The target is a bacterial zinc-binding protein: MPDEKNACACNGGVTLIFPCSGAADVGEISDRAARVMAARGQGKMFCLAGIGGNISGMIASARGADQVLVIDGCGVDCAKKTMEERGIDDYIHLRVTDLGMEKSKSPATQERIDSVAQKGKELLSN

The starting binder is a nanobody: QVQLVETGGGLVQPGGSLRLSCTASGFTFSGKFRTWYRQAPGKQRELVAVITGRKNITNYTDSVRGRFTISRDNTKNMVYLQMNSLKPEDTAVYYCNVNNSRSWGQGTQVTVSS

Backbone model:
Amino acid sequence: MPDEKNACACNGGVTLIFPCSGAADVGEISDRAARVMAARGQGKMFCLAGIGGNISGMIASARGADQVLVIDGCGVDCAKKTMEERGIDDYIHLRVTDLGMEKSKSPATQERIDSVAQKGKELLSN
Amino acid sequence: QVQLVETGGGLVQPGGSLRLSCTASGFTFSGKFRTWYRQAPGKQRELVAVITGRKNITNYTDSVRGRFTISRDNTKNMVYLQMNSLKPEDTAVYYCNVNNSRSWGQGTQVTVSS
């Protein structure tokens, strides 16, 4: 197992991360968790608005990625539904509220953000 | 509403094997990712394995890597968990999930005991 600072998880494939980035605290957590994961080299944060807006290049990227992680803040599942509305169903899904957080009662502390990022990592193959 | 049915659990000696199966009523898994979770008494439900719906990419929690294999058969609407080299710490109720559904089946009990 490589322990070197330049040895990240193998980047032989493309992993894209689409957070819902919704207005509630749990939506903020989804957004910031995606950014933490991207900063750690665990994937590339991508634009959900591009999927919803039917931007062909972004849809092609999502379909061509080796793995797609979709992070929703709550059970409305806006990011999940956005992907499916554009015919993208081959993704892994994480919901912040499934991790014990509650809409309007879970301010986006770094601890909560890191816990969601860790759960996202555990779902992805690397 | 999605109804998930897990089967294949049982009592087995350490080192033994079991194969769990999961199906859903009322819809198909096609294209949707699948997971296995487990929950031991007094503990929270924990991820065991993940498989993507189309690209056949898998991941496992570290404690089962190399011993458990998740697989699927989209034509039969099934997801499986092959469990080899079972240990007492694998004792739990095992649950499947499809597409991160908020509905859960009753699970299937796996007990590893001498």
């Amino acid at each position: 197992m490589p322990d070197e600072k330049n040895a990240c998880a193998c980047n032989g494939g493309v992993t894209l991360i689409f957070p819902c980035s919704g207005a509630a605290d749990v939506g903020e957590i989804s957004d910031r968790a995606a950014r933490v994961m991207a900063a750690r080299g665990q994937g590339k944060m991508f634009c959900l608005a591009g999927i919803g807006g039917n931007i062909s290049g972004m849809i092609a990227s999502a379909r061509g990625a080796d793995q797609v992680l979709v992070i929703d803040g709550c059970g409305v599942d806006c990011a999940k539904k956005t992907m499916e509305e554009r015919g993208i169903d081959d993704y892994i899904h994480l919901r912040v509220t499934d991790l014990g957080m509650e809409k309007s009662k879970s301010p986006a502390t770094q601890e909560r953000i890191d816990s969601v990022a860790q759960k996202g990592k555990e779902l992805l193959s690397n | 509403q999605v109804q998930l049915v897990e089967t294949g659990g049982g009592l087995v000696q350490p080192g033994g094997s079991l194969r769990l199966s999961c199906t859903a009523s009322g819809f198909t898994f096609s294209g949707k990712f699948r997971t296995w979770y487990r929950q031991a008494p007094g503990k929270q439900r924990e991820l065991v394995a993940v498989i993507t719906g189309r690209k056949n990419i898998t991941n496992y929690t570290d404690s089962v890597r190399g011993r458990f294999t998740i697989s699927r058969d989209n034509t039969k609407n099934m997801v499986y968990l092959q469990m080899n080299s079972l240990k007492p710490e694998d004792t739990a109720v095992y649950y499947c999930n499809v597409n991160n559904s908020r509905s859960w089946g009753q699970g299937t009990q796996v007990t590893v005991s001498s």

The site centres on a target strand running from Ile92 to Arg95. Around it lie acidic loop residues (Asp66, Asp89, Asp90), a helix bearing Lys80 and Glu84, and the chain's end, Glu122 to Asn126. Nothing is measured in a lab here: structures and outcomes alike are computed.

Numbering is sequential along each chain, with no antibody scheme. Swaps are always in the binder, and three-letter names are target residues unless marked otherwise. Each variant is built on and compared with the template, the best design so far.

Are arginine 54 to lysine and asparagine 59 to methionine harmful or helpful to the complex? In the binder's CDR2 loop, the arginine salt-bridges Asp89 and the asparagine hydrogen-bonds to the Glu122 and Leu124 backbone.

Prediction: Very harmful. No reliable pose emerges. Methionine cannot donate those hydrogen bonds, a possible cause.

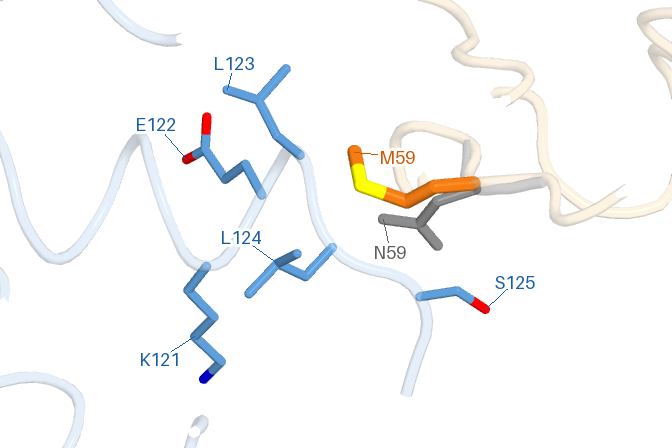
Asparagine 59 to methionine, overlaid on the template's pose near Glu122 and Leu124, with the old side chain gray, the new orange and target residues blue. Here and below, any dashes link polar atoms that lie close in one sampled model; the description keeps to bonds found in a majority of the models.

Should we expect phenylalanine 33 to tryptophan, valine 50 to lysine and lysine 55 to glutamate to boost binding? The CDR1 phenylalanine rests on Tyr91 through His93, the valine meets Ile92 and Leu123, and the lysine salt-bridges Asp90.

Prediction: No, expect a steep decline. The placement becomes uncertain, perhaps because glutamate faces aspartates while lysine brings charge to a hydrophobic patch.

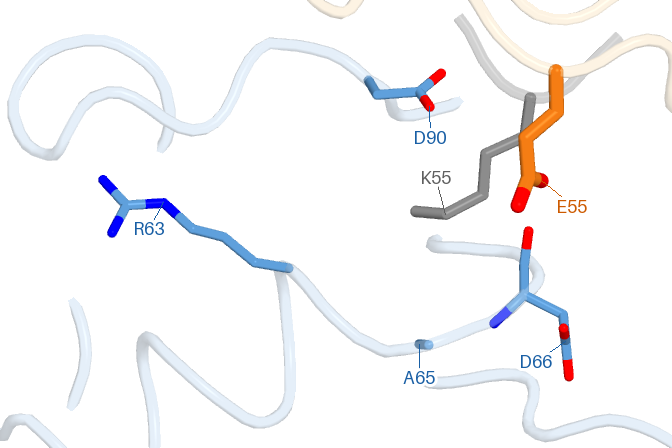
Lysine 55 to glutamate, overlaid on the template's pose beside Asp66 and Asp90.

Do glycine 31 to tyrosine, phenylalanine 33 to isoleucine and isoleucine 57 to leucine help or hurt? The glycine grazes Asp89 and Asp90, the phenylalanine covers Tyr91 through His93, and the isoleucine leans on Asp66 and Gln67.

Prediction: They hurt badly. The binder finds no settled position. Crowding at 31 or losing the flat ring at 33 could be responsible.

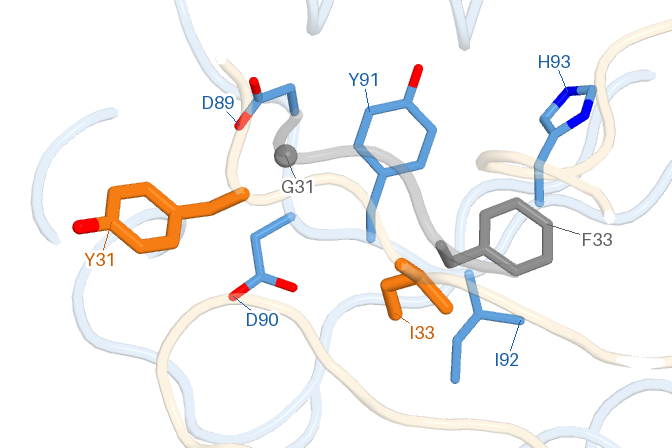
Phenylalanine 33 to isoleucine and glycine 31 to tyrosine, with Asp89 through His93.

Do phenylalanine 29 to serine, valine 50 to leucine and arginine 54 to lysine weaken binding? The phenylalanine has no lasting target contact, the valine touches Ile92 and Leu123, and the arginine pairs with Asp89.

Prediction: No, they strengthen it, and this becomes the template. Serine brushes Asp89, leucine keeps valine's partners, and binder Asn99 gains a hydrogen bond to Tyr91. Lysine gives up the salt bridge, which therefore seems dispensable. Its presence here also shifts suspicion for the first failure toward methionine.

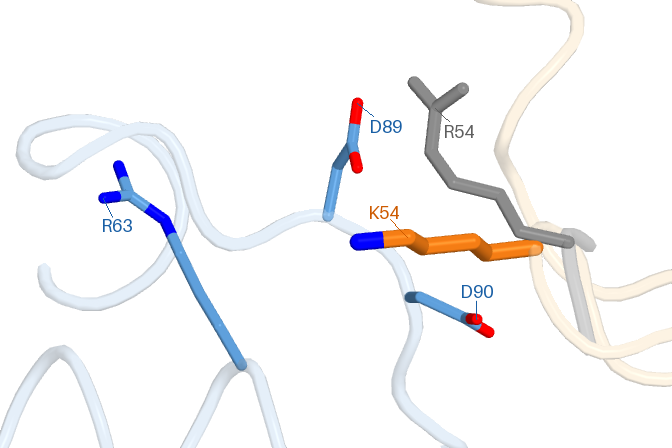
Arginine 54 to lysine, near Asp89 and Asp90.

Would lysine 32 to tyrosine, isoleucine 57 to asparagine and arginine 102 to tryptophan hurt the binder's grip? The lysine salt-bridges Glu84, the isoleucine touches Asp66, and the CDR3 arginine lies against the like-charged Arg95.

Prediction: Yes, they would weaken it greatly. No dependable complex forms. Removing two positive charges may suit this largely acidic site poorly, despite relieving one repulsion.

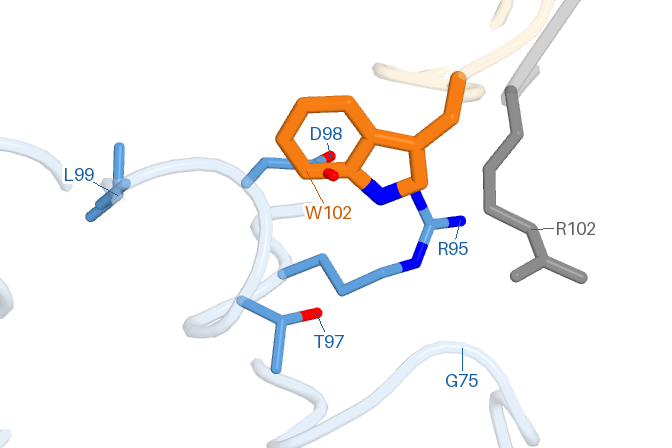
Arginine 102 to tryptophan, overlaid on the template's pose near Gly75 and Arg95.

After glycine 31 to proline, leucine 50 to threonine and asparagine 59 to valine, does the binder hold more or less avidly? The glycine skims Asp89 and Asp90, the leucine contacts Ile92 and Leu123, and the asparagine bonds to the backbone of Glu122 through Leu124.

Prediction: Far less avidly, it seems. The pose is unresolved. Valine removes a hydrogen-bond donor and threonine shrinks a hydrophobic contact, and either might matter.

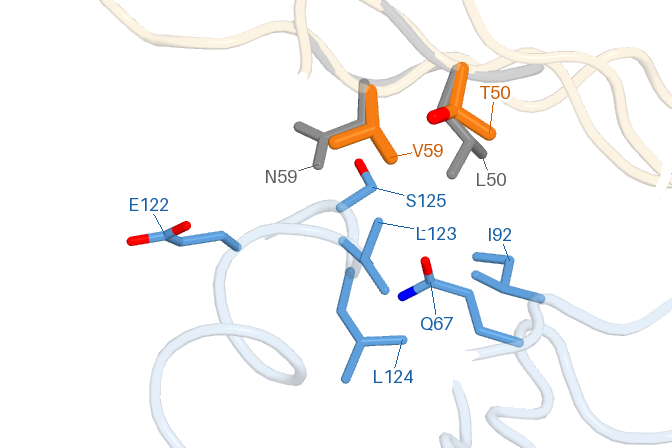
Asparagine 59 to valine and leucine 50 to threonine, overlaid on the template's pose near Ile92 and Glu122 through Ser125.

Are lysine 54 to asparagine and asparagine 59 to phenylalanine harmful or helpful? The lysine sits against Asp90, and the asparagine bonds to the backbone of Glu122 through Leu124.

Prediction: Strongly harmful, with no convincing pose. Another nonpolar residue at 59 accompanies a failure, suggesting that this backbone needs a polar partner.

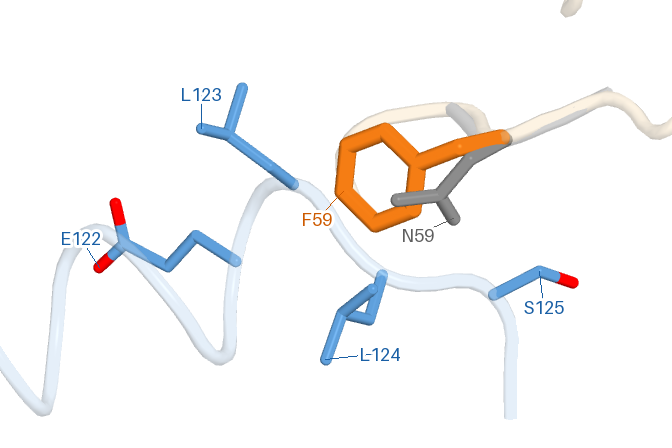
Asparagine 59 to phenylalanine, overlaid on the template's pose beside Glu122 through Ser125.

Should we expect a boost from glycine 31 to serine, phenylalanine 33 to tyrosine and isoleucine 57 to arginine? The glycine hardly reaches Asp89 and Asp90, the phenylalanine lies on Tyr91 through His93, and the isoleucine meets Asp66.

Prediction: Yes, a boost is likely, and all three enter the template. Serine nestles against both aspartates, tyrosine adds a hydrogen bond to the His93 backbone, and arginine salt-bridges Asp66. These additions plausibly outweigh the loss of the bridge from binder Lys32 to Glu84.

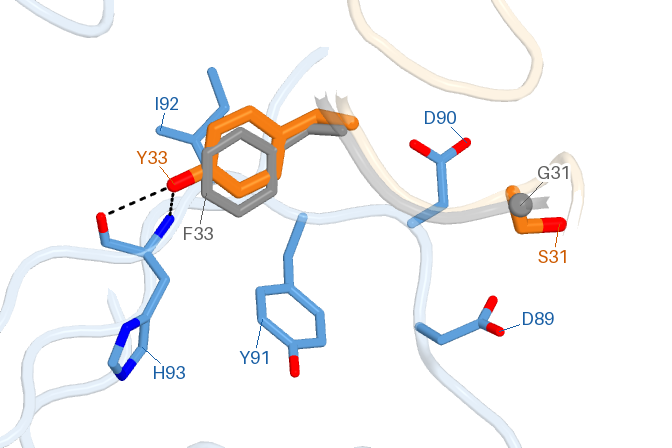
Phenylalanine 33 to tyrosine and glycine 31 to serine, with Asp89 through His93.

Do lysine 32 to histidine, arginine 57 to histidine and asparagine 99 to tryptophan help or hurt? The lysine touches Asp89, the arginine pairs with Asp66, and the CDR3 asparagine hydrogen-bonds to Glu84 and Tyr91.

Prediction: They hurt considerably. Histidine 32 still meets Asp89, but histidine 57 scarcely reaches Asp66. Tryptophan spreads across Lys80, Glu84, Asp89 and Tyr91 without asparagine's side-chain bonds. Extra packing apparently cannot replace the lost polar contacts.

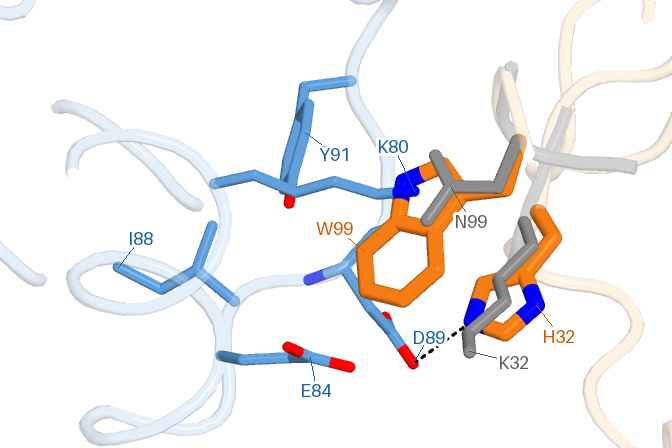
Asparagine 99 to tryptophan and lysine 32 to histidine, with Lys80, Glu84, Asp89 and Tyr91.

Do threonine 28 to isoleucine and asparagine 59 to histidine weaken binding? The threonine has no regular target contact, while the asparagine bonds to the Glu122 and Leu123 backbone.

Prediction: No, they strengthen it, and both join the template. Isoleucine stays clear of the target, and histidine bonds to the Glu122 and Ser125 backbone. Binder Arg57 trades its Asp66 bridge for bonds to Gln67 and the backbone around Leu123. A firmer hold on the chain's end may explain the gain.

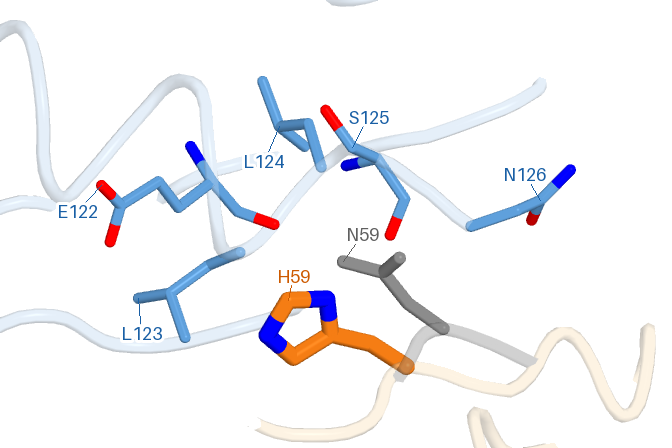
Asparagine 59 to histidine, beside Glu122 through Asn126.

Would lysine 32 to glycine, arginine 57 to lysine and arginine 102 to glycine hurt the grip? The lysine touches Asp89, arginine 57 bonds to Gln67 and the backbone of Leu123 through Ser125, and arginine 102 bonds to the Gly75 backbone.

Prediction: Yes, severely. No trustworthy pose remains. The glycines remove two contacting side chains, and lysine probably cannot match arginine's spread of hydrogen bonds.

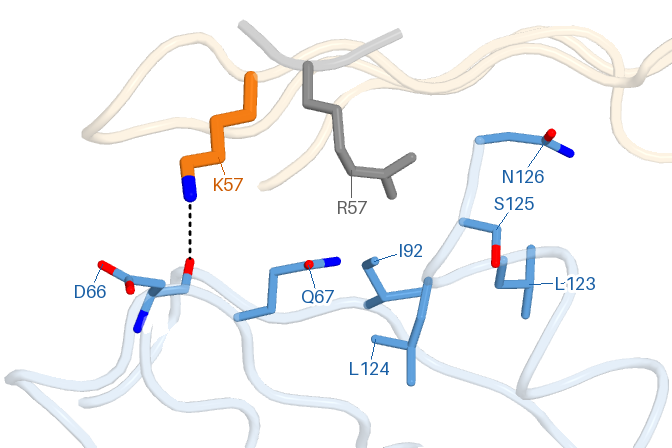
Arginine 57 to lysine, with Asp66, Gln67 and Leu123 through Asn126.

After tyrosine 33 to tryptophan, arginine 57 to tyrosine and arginine 102 to isoleucine, is binding more or less avid? The tyrosine bonds to the His93 backbone, arginine 57 holds the chain's end, and arginine 102 meets Gly75 and Arg95.

Prediction: Much less avid, it seems. The binder's position is unclear. All three swaps disturb hydrogen-bonding groups, so the blame cannot be assigned.

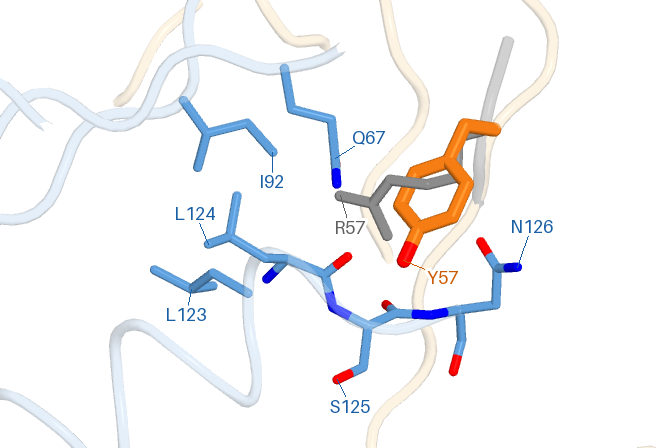
Arginine 57 to tyrosine, overlaid on the template's pose near Gln67 and Leu123 through Asn126.

Are serine 31 to glycine, lysine 54 to arginine and arginine 57 to lysine harmful or helpful? The serine rests on Asp90, the lysine just grazes it, and the arginine links Gln67 to the chain's end.

Prediction: Very harmful. Glycine makes only glancing contact, and residue 54 regains a backbone bond to Asp90. Lysine 57 salt-bridges Asp66 but leaves the chain's end, suggesting that positive charge alone is insufficient there.

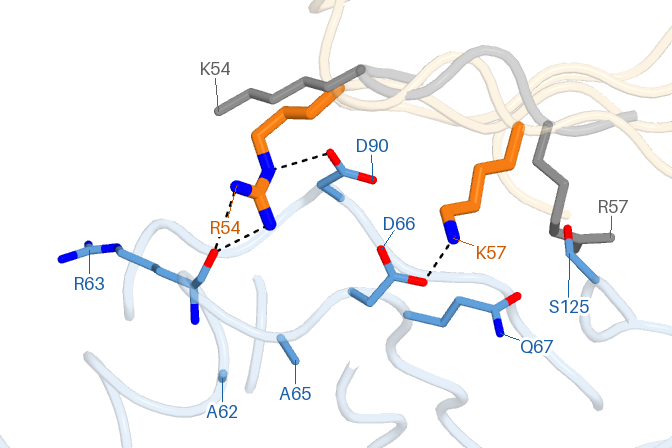
Arginine 57 to lysine and lysine 54 to arginine, with Asp66, Gln67, Asp90 and Ser125.

Should we expect leucine 50 to isoleucine, lysine 55 to phenylalanine and asparagine 100 to glycine to boost binding? The leucine lightly touches Ile92 and Leu123, the lysine salt-bridges Asp66, and the asparagine bonds to His93 and, through its backbone, Arg95.

Prediction: No, expect a sharp decline. No firm pose appears, plausibly because a salt bridge and an anchor on the strand go together.

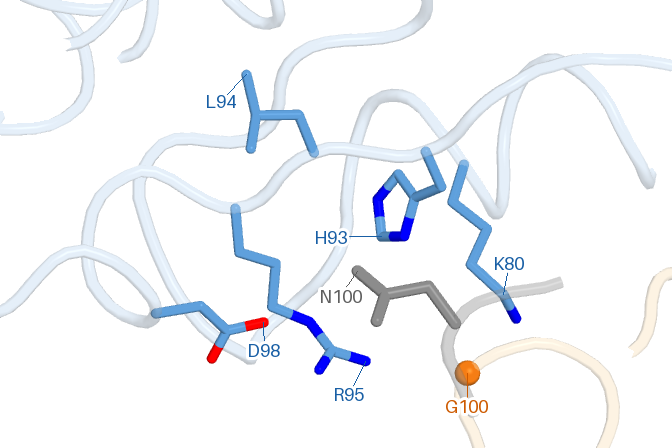
Asparagine 100 to glycine, near His93 through Arg95.

Do tyrosine 33 to phenylalanine, asparagine 56 to aspartate and histidine 59 to asparagine help or hurt? The tyrosine bonds to the His93 backbone, the asparagine has no consistent contact, and the histidine bonds to the Glu122 and Ser125 backbone.

Prediction: They hurt. Phenylalanine loses the hydroxyl's bond, aspartate stays off the target, and asparagine 59 bonds to the backbone of Glu122 through Leu124. Binder Arg57 returns to Asp66, hinting that histidine 59 helps keep it at the chain's end.

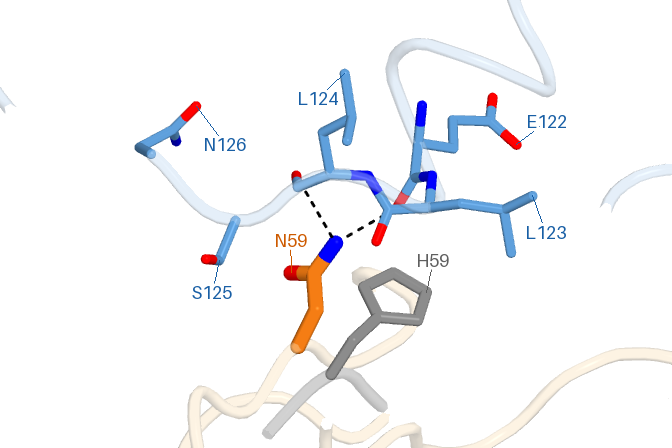
Histidine 59 to asparagine, beside Glu122 through Asn126.

Do lysine 32 to histidine, histidine 59 to phenylalanine and asparagine 100 to threonine weaken binding? The lysine meets Asp89, the histidine bonds to the Glu122 and Ser125 backbone, and the asparagine bonds to His93.

Prediction: Yes, greatly. The complex has no clear arrangement. Phenylalanine offers a ring without histidine's nitrogens, again consistent with 59 needing a donor.

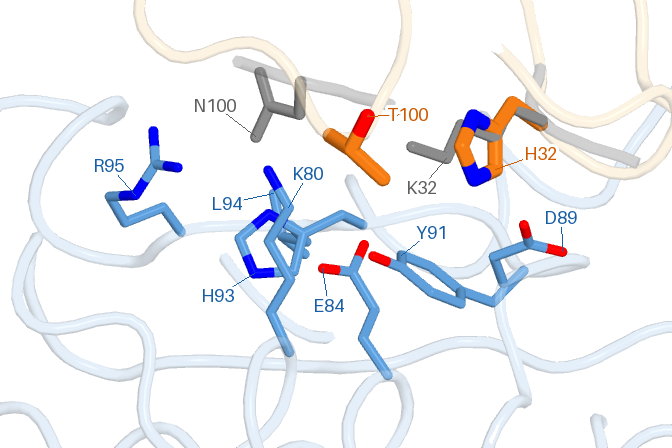
Asparagine 100 to threonine and lysine 32 to histidine, overlaid on the template's pose near Asp89, His93 and Arg95.

Would serine 31 to threonine and arginine 57 to leucine hurt the grip? The serine touches Asp90, and the arginine bonds to Gln67 and the backbone of Leu123 through Ser125.

Prediction: Yes, they would loosen it a great deal. Threonine gains a hydrogen bond to Asp89, but leucine merely rests on Gln67. Losing arginine's network is the likelier cause.

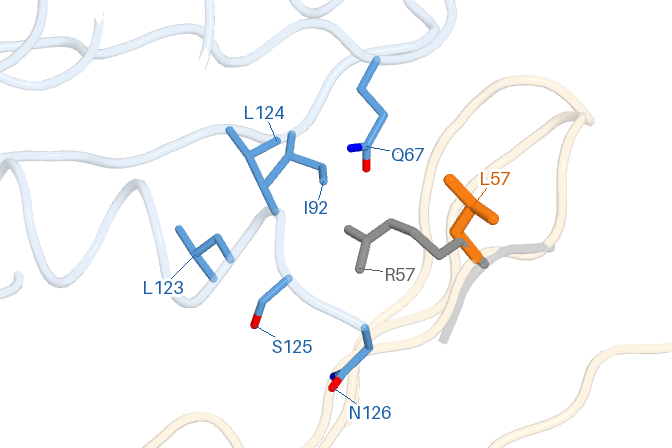
Arginine 57 to leucine, with Gln67 and Leu123 through Asn126.

After arginine 57 to serine and asparagine 100 to histidine, does the binder hold more or less avidly? The arginine spans Gln67 and the chain's end, and the asparagine sits against His93 and Arg95.

Prediction: Far less avidly, it seems. No credible pose results. Serine is probably too short to replace arginine, and histidine may fit poorly against the strand.

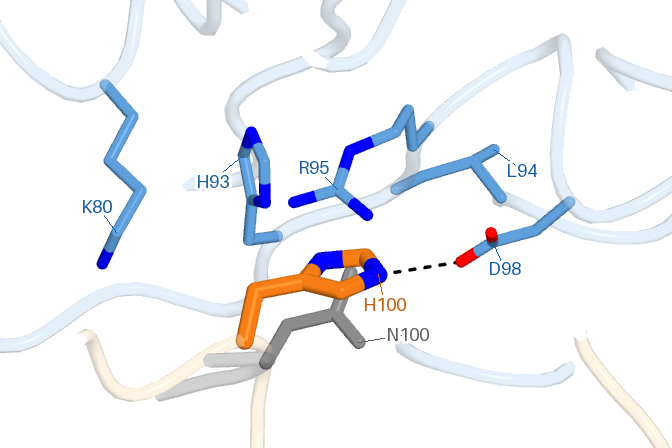
Asparagine 100 to histidine, near His93 through Arg95.

The best design is the template formed when threonine 28 to isoleucine and asparagine 59 to histidine are added. It also carries binder Ser29, Ser31, Tyr33, Leu50, Lys54 and Arg57, and is predicted to bind far better than the start, with a confidently modelled interface.

Its sequence is: QVQLVETGGGLVQPGGSLRLSCTASGFISSSKYRTWYRQAPGKQRELVALITGKKNRTHYTDSVRGRFTISRDNTKNMVYLQMNSLKPEDTAVYYCNVNNSRSWGQGTQVTVSS

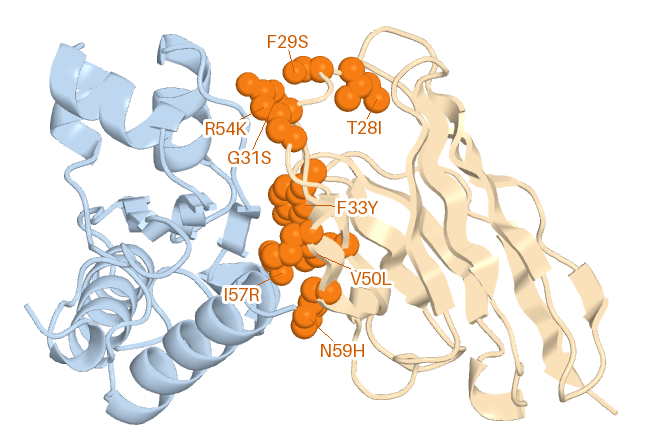
The whole final complex, with the target pale blue, the binder pale orange and side chains that differ from the start as orange spheres.

For this target, the predictions favor hydrogen-bond donors facing exposed backbone. Binder Arg57 and His59 hold the chain's end, while binder Tyr33 and Asn100 anchor the strand at His93. Around the acidic loops they favor serines at binder positions 29 and 31, lysines at 32 and 55, and asparagine at 99. Binder Leu50 suits the hydrophobic Ile92 and Leu123, and binder Arg102 stays despite the nearby Arg95.

Because the swaps come in groups, each preference is an inference. The predictions argue against nonpolar residues at binder position 59, replacing arginine once it is at 57, removing the positive charge at 32 or 55, and trading polar contacts for bulky rings.